# Modifying a nanobody against ribosomal RNA small subunit methyltransferase G

The target was ribosomal RNA small subunit methyltransferase G from Actinomycetota, with this sequence: MAVSHSAALSCCRPPDTVSRETALLPSAAFHVKRDPLQQFLDVITDASQRLVADKSPAALAGHVTDARNSLPLLVGETGPLIDVGTGAGFPGVPLLLDRPELSGVLLDSRARRCEHLQEVVDRCDLHDRVEVVNLRVEEYAHGAGREAFGIAVARALAPPPVAIEFCLPLLRRGGVFVIHAGAVDADQLEQAAQALAGTVEQIVPVAGFSQRSQVVIRKQGPTPAQYPRRANAIAREPLVRPAD

The starting binder was a nanobody (VHH): EVQLQASGGGFVQPGGSLRLSCAASGYTSGINSLGWFRQAPGKEREFVSAIGIRGDDRTYYADSVKGRFTISRDNSKNTVYLQMNSLRAEDTATYYCAPGPFVGGRYYGGNEAYWGQGTQVTVSS

Residues are numbered sequentially along each chain, not by an antibody scheme. All structures and binding changes described here were computed, not measured.

The site centered on target strand residues V105, E131 and V133, together with helix residue H142 and loop residues G143 and A144. The binder's CDR3 lay against the strands, CDR1 reached the helix and the loop after it, and CDR2 formed a salt bridge with target D122. Each variant was made from the best design so far, called the template, and compared with it.

## 1. Y27→M

On a first look, Y27→M seemed to hurt predicted binding. In CDR1, Y27 had rested against target H142, whereas the variant could not be placed reliably. A flexible methionine may be a poor substitute for a flat ring against histidine. Tyrosine was retained.

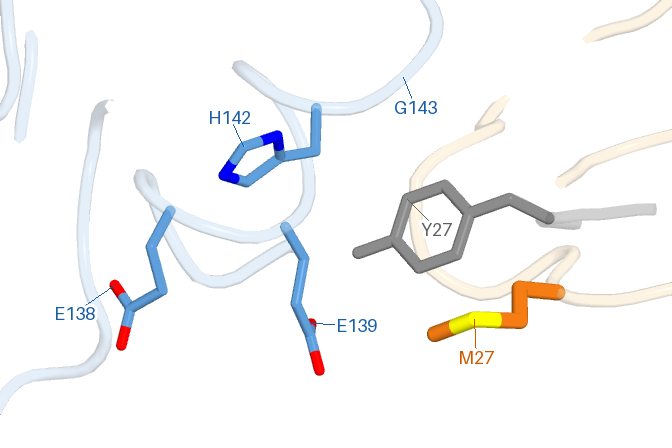
Y27→M near target E139, H142 and G143, with the old side chain in gray, the new one in orange and target residues in blue. These views use one predicted model apiece and draw its polar contacts as dashes; the text counts only contacts that most of the models share.

## 2. P101→T/G110→L

In terms of predicted binding, P101→T/G110→L was a step backward from the template. In CDR3, P101 had packed against target V105 and E131, while G110 had grazed target E147 and A148. No dependable complex emerged. Threonine may have loosened the loop, or leucine may have crowded the target, and neither change was kept.

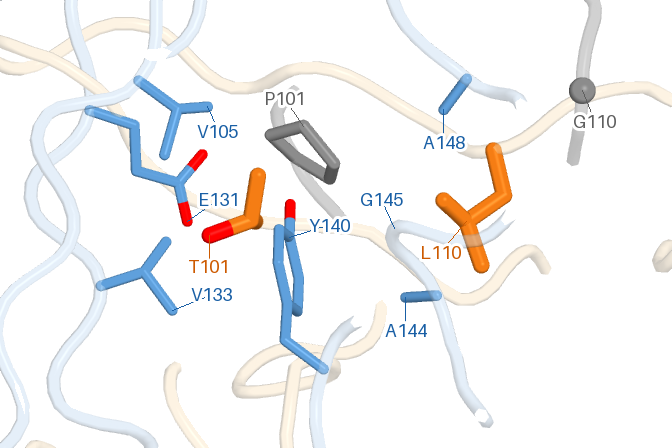
P101→T/G110→L laid onto the template's pose, near target V105, E131 and A148.

## 3. P101→V/F102→L/G104→S

Where P101→V/F102→L/G104→S was made, predicted affinity slipped. Next to P101, the binder's F102 backbone had hydrogen-bonded to target E131, and G104 had lightly touched target D128 and R129. The variant's placement was uncertain, and it was dropped. Leucine can make the same backbone bond, but replacing proline and glycine may have reshaped the loop that presented it.

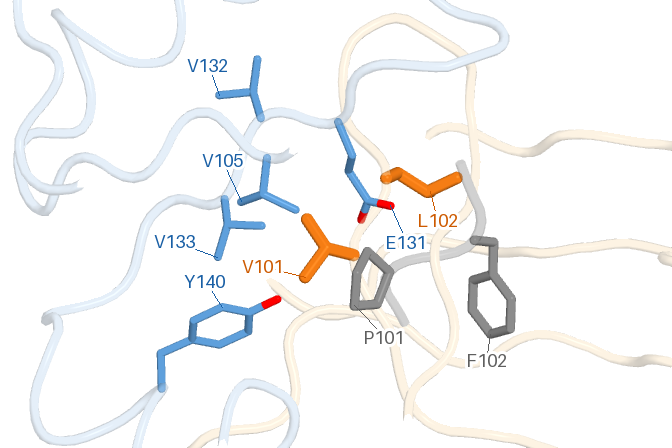
P101→V/F102→L laid onto the template's pose, near target V105, E131 and V133.

## 4. P101→F/F102→Y

The pair P101→F/F102→Y appeared to weaken modelled binding. It put a bulky ring where proline had met target V105 and E131, and added a hydroxyl to the next binder residue. Crowding was a plausible cause, although no reliable pose was available to confirm it. The template stood.

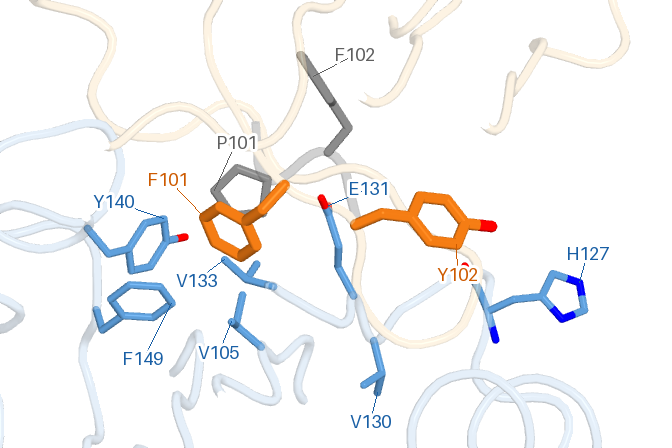
P101→F/F102→Y laid onto the template's pose, near target V105, E131 and F149.

## 5. I31→V/R58→E/Y114→F

For computed binding, I31→V/R58→E/Y114→F was a step back. Binder I31 had brushed target L135 and A144, R58 had packed against target Q118 and paired with D122, and Y114 had hydrogen-bonded to the target's G143 backbone. Glutamate would be expected to repel D122, and phenylalanine lacks the hydroxyl for that hydrogen bond. Any of the changes could have contributed, and the variant, which had no clear pose, was set aside.

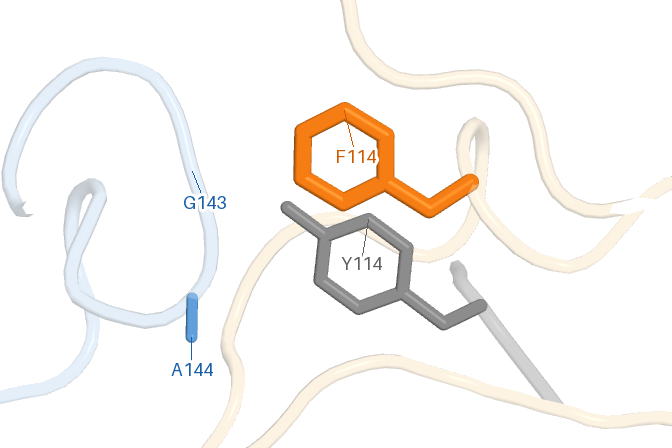
Y114→F beside target G143 and A144.

## 6. V103→Q

With V103→Q, expected affinity fell. This CDR3 valine had sat against target R129, V130 and E131, while the glutamine variant found no convincing fit. The result suggested that a compact nonpolar group suited the spot despite its charged neighbors, whose side chains also offer hydrocarbon surface. Valine stayed.

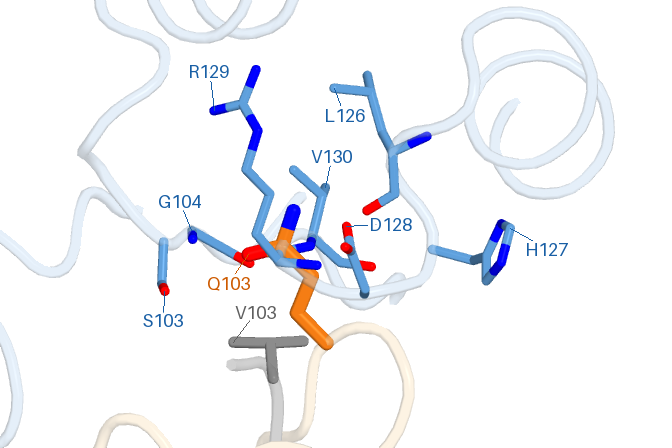
V103→Q laid onto the template's pose, near target S103, R129 and V130.

## 7. G52→R

The change G52→R seemed to help predicted binding. This CDR2 glycine had made no steady contact, but arginine formed a hydrogen bond to target Q118 and a salt bridge with target E131. Its length and positive charge probably let it span a gap to the acidic strand residue. This variant became the template.

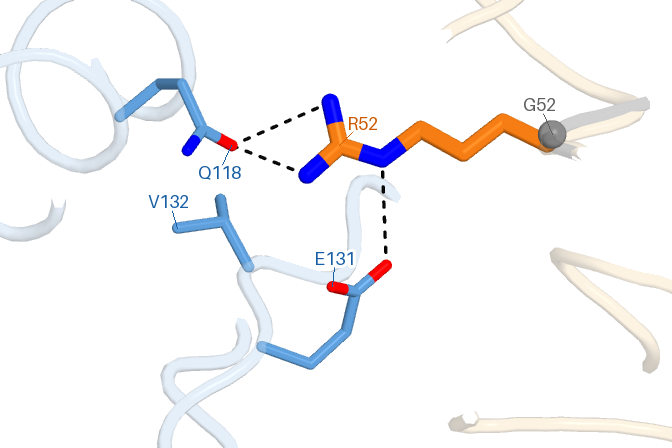
G52→R with target Q118, E131 and V132.

## 8. P101→T/R106→L

In terms of modelled binding, P101→T/R106→L was a large step backward. In the template, P101 had packed against target V105, and R106 had hydrogen-bonded to target S103. Leucine's side chain cannot form such a bond, and threonine lacks proline's constraining ring, so either loss may have mattered. The variant had no trustworthy pose and was discarded.

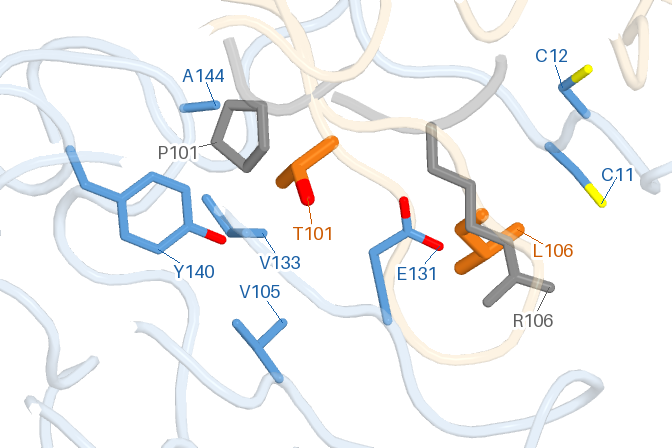
P101→T/R106→L with target C11, C12, V105 and E131.

## 9. G109→P/A113→S

Where G109→P/A113→S was made, predicted affinity climbed sharply. Binder G109 had only skimmed target A144 and A148, and neither P109 nor position 113, before or after, held a steady contact. Direct contacts at these positions therefore did not explain the gain.

Elsewhere, binder P101 gained packing against target F149. Proline restricts the backbone and may have settled CDR3 into a better shape, although its effect could not be separated from that of serine. Both changes entered the template.

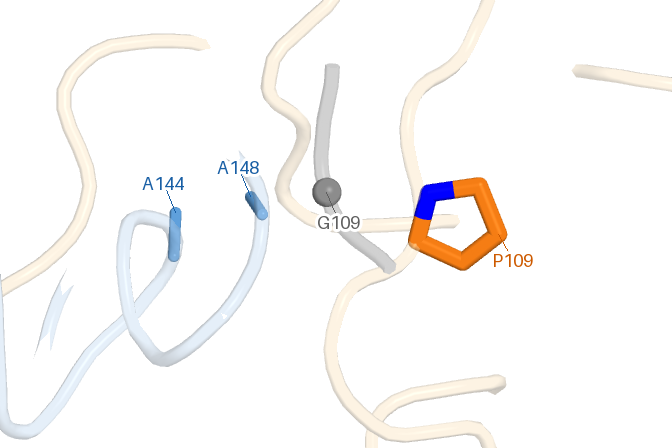
G109→P near target A144 and A148.

## 10. I31→Y

The change I31→Y appeared to hurt computed binding badly. In CDR1, I31 had made only glancing contact with target L135 and A144, yet the tyrosine variant could not be positioned with confidence. A light contact need not mean spare room, and the larger ring may have disturbed the neighboring backbone bond between binder G30 and target A144. Isoleucine was kept.

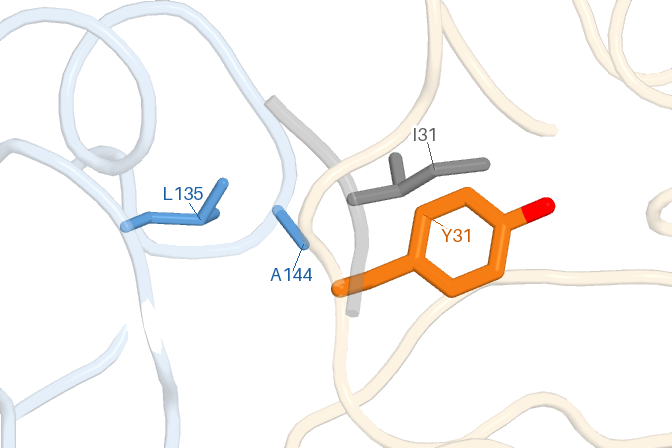
I31→Y beside target L135 and A144.

## 11. S29→R/G110→L

In predicted binding, S29→R/G110→L fell far behind the template. Binder S29 had lain just within reach of target L135 and E139, and G110 had skirted target R146, E147 and A148. Both changes added bulk where small residues may have allowed a close approach. The model gave no firm pose, and neither change was carried forward.

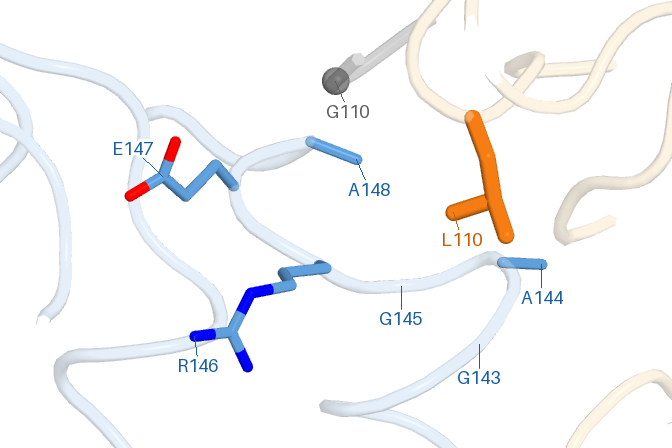
G110→L laid onto the template's pose, beside target R146, E147 and A148.

## 12. G30→D/I31→R/V103→F

With G30→D/I31→R/V103→F, modelled affinity dropped steeply. Binder G30 had shared a backbone hydrogen bond with target A144, I31 had grazed target L135 and A144, and V103 had nestled against target S103 and R129 through E131. Each replacement was larger, and those in CDR1 also brought charge near nonpolar residues. Without a reliable complex, these remained only possible causes. The template was unchanged.

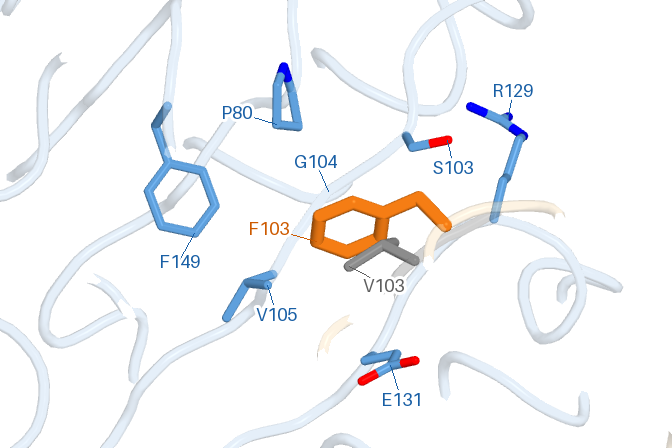
V103→F among target S103, V105, R129 and E131.

## 13. D57→G

The change D57→G seemed to hurt predicted binding greatly. Neither residue at this CDR2 position made steady contact with the target. Nevertheless, target E131 lost its salt bridge with binder R52 and its hydrogen bond with binder Y60, and binder P101 no longer packed against target A148. A new hydrogen bond from binder N32 to the target's V132 backbone evidently did not compensate. Aspartate, which was retained, may have held CDR2 in shape where glycine left it too flexible.

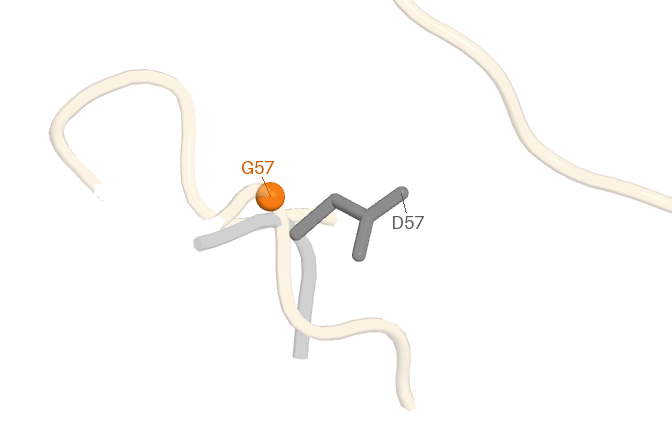
D57→G, with no target residue close enough to be drawn.

## 14. S29→T/N32→F/R52→Q

In terms of computed binding, S29→T/N32→F/R52→Q was a major setback. Binder S29 had lightly met target L135 and E139, while N32 had hydrogen-bonded to target E131 and packed against V133. Binder R52 had engaged target Q118 and E131. Phenylalanine lacks asparagine's amide and glutamine lacks arginine's charge, so E131 may have been left short of partners. No settled pose emerged, and the variant was dropped.

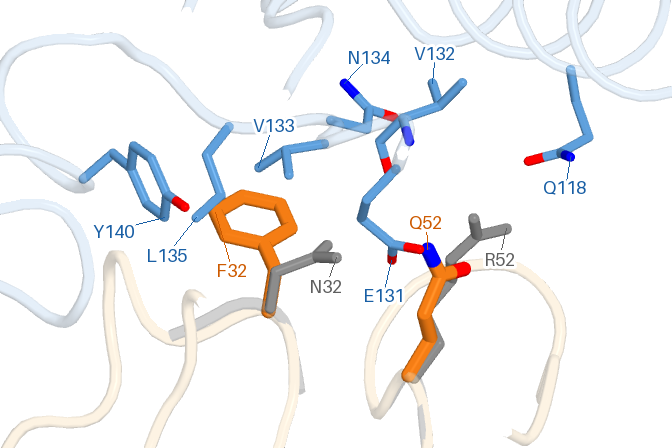
N32→F/R52→Q laid onto the template's pose, near target Q118, E131 and V133.

## 15. R58→L/G104→Y/R106→E

Where R58→L/G104→Y/R106→E was made, expected affinity plunged. Binder R58 had formed the salt bridge with target D122, G104 had brushed target S103, D128 and R129, and R106 by then only grazed target S103. Loss of the bridge, a ring in place of glycine, or a negative charge near target D128 could each have been costly. The variant's pose was unresolved, and the template stood.

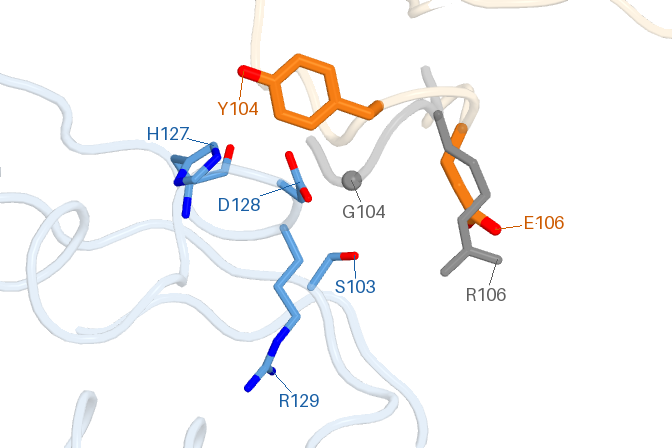
G104→Y/R106→E near target S103, D128 and R129.

## 16. S33→V/I53→W/Y107→F

The combination S33→V/I53→W/Y107→F seemed to help modelled binding. None of the original residues had held a steady contact. Afterward, V33 lightly touched target A144, W53 still had no steady partner, and F107 formed a backbone-to-backbone hydrogen bond with target L9.

The pose also shifted. Binder N32 moved its packing from target V133 to L135, P99 gained contact with target G143, and N111 formed a backbone hydrogen bond with target R146. Binder R52 lost its bond to target Q118, and R54 its packing against target L135. The gain may have come from this rearrangement as a whole, and no single change could be credited. All three were kept.

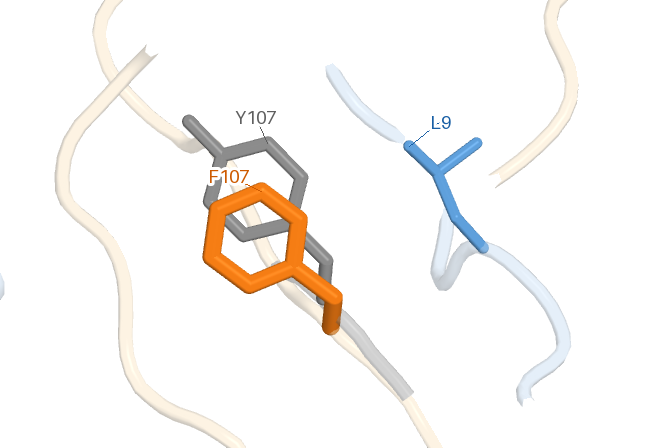
Y107→F beside target L9.

## The final design

Variant 16 was the best overall and was predicted to bind far better than the starting nanobody. It carried S33→V/G52→R/I53→W/Y107→F/G109→P/A113→S.

Its sequence was: EVQLQASGGGFVQPGGSLRLSCAASGYTSGINVLGWFRQAPGKEREFVSAIRWRGDDRTYYADSVKGRFTISRDNSKNTVYLQMNSLRAEDTATYYCAPGPFVGGRFYPGNESYWGQGTQVTVSS

Its confidently modelled interface also took in the target's N-terminal loop. Binder G105, F107, G110 and E112 hydrogen-bonded to target C11, L9, S6 and S4, respectively, while binder P109 and framework residues F37 and F47 packed around target L9.

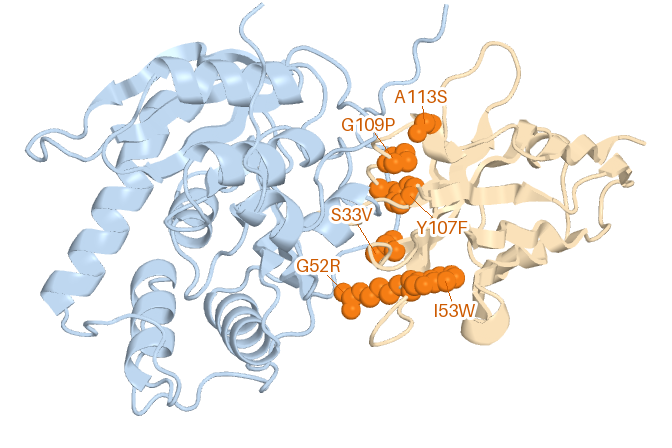
The final complex, with the target in pale blue, the binder in pale orange and side chains that differ from the start as orange spheres.

## What this target wants from a binder

The predictions favored a long, positive side chain at binder position 52, facing target E131. They also favored tyrosine at 27 against target H142 and a compact nonpolar residue at 103. Proline at 101 ended up against target A148 and F149, and every variant replacing it fared worse, although it was never changed alone.

Hydrogen bonds involving the backbone carried much of the remaining interface, from binder G30, N111 and Y114 to the target's H142–R146 stretch, and from CDR3 to its N-terminal loop. Binder P109 with S113, and V33 with W53 and F107, were favored as groups.

The predictions argued against a bulky ring at binder position 31 and, less directly, against enlarging the glycines at 30, 104 and 110 or removing the positive charge at 58. They also favored keeping D57, a residue that seemed to support the interface without steadily touching the target.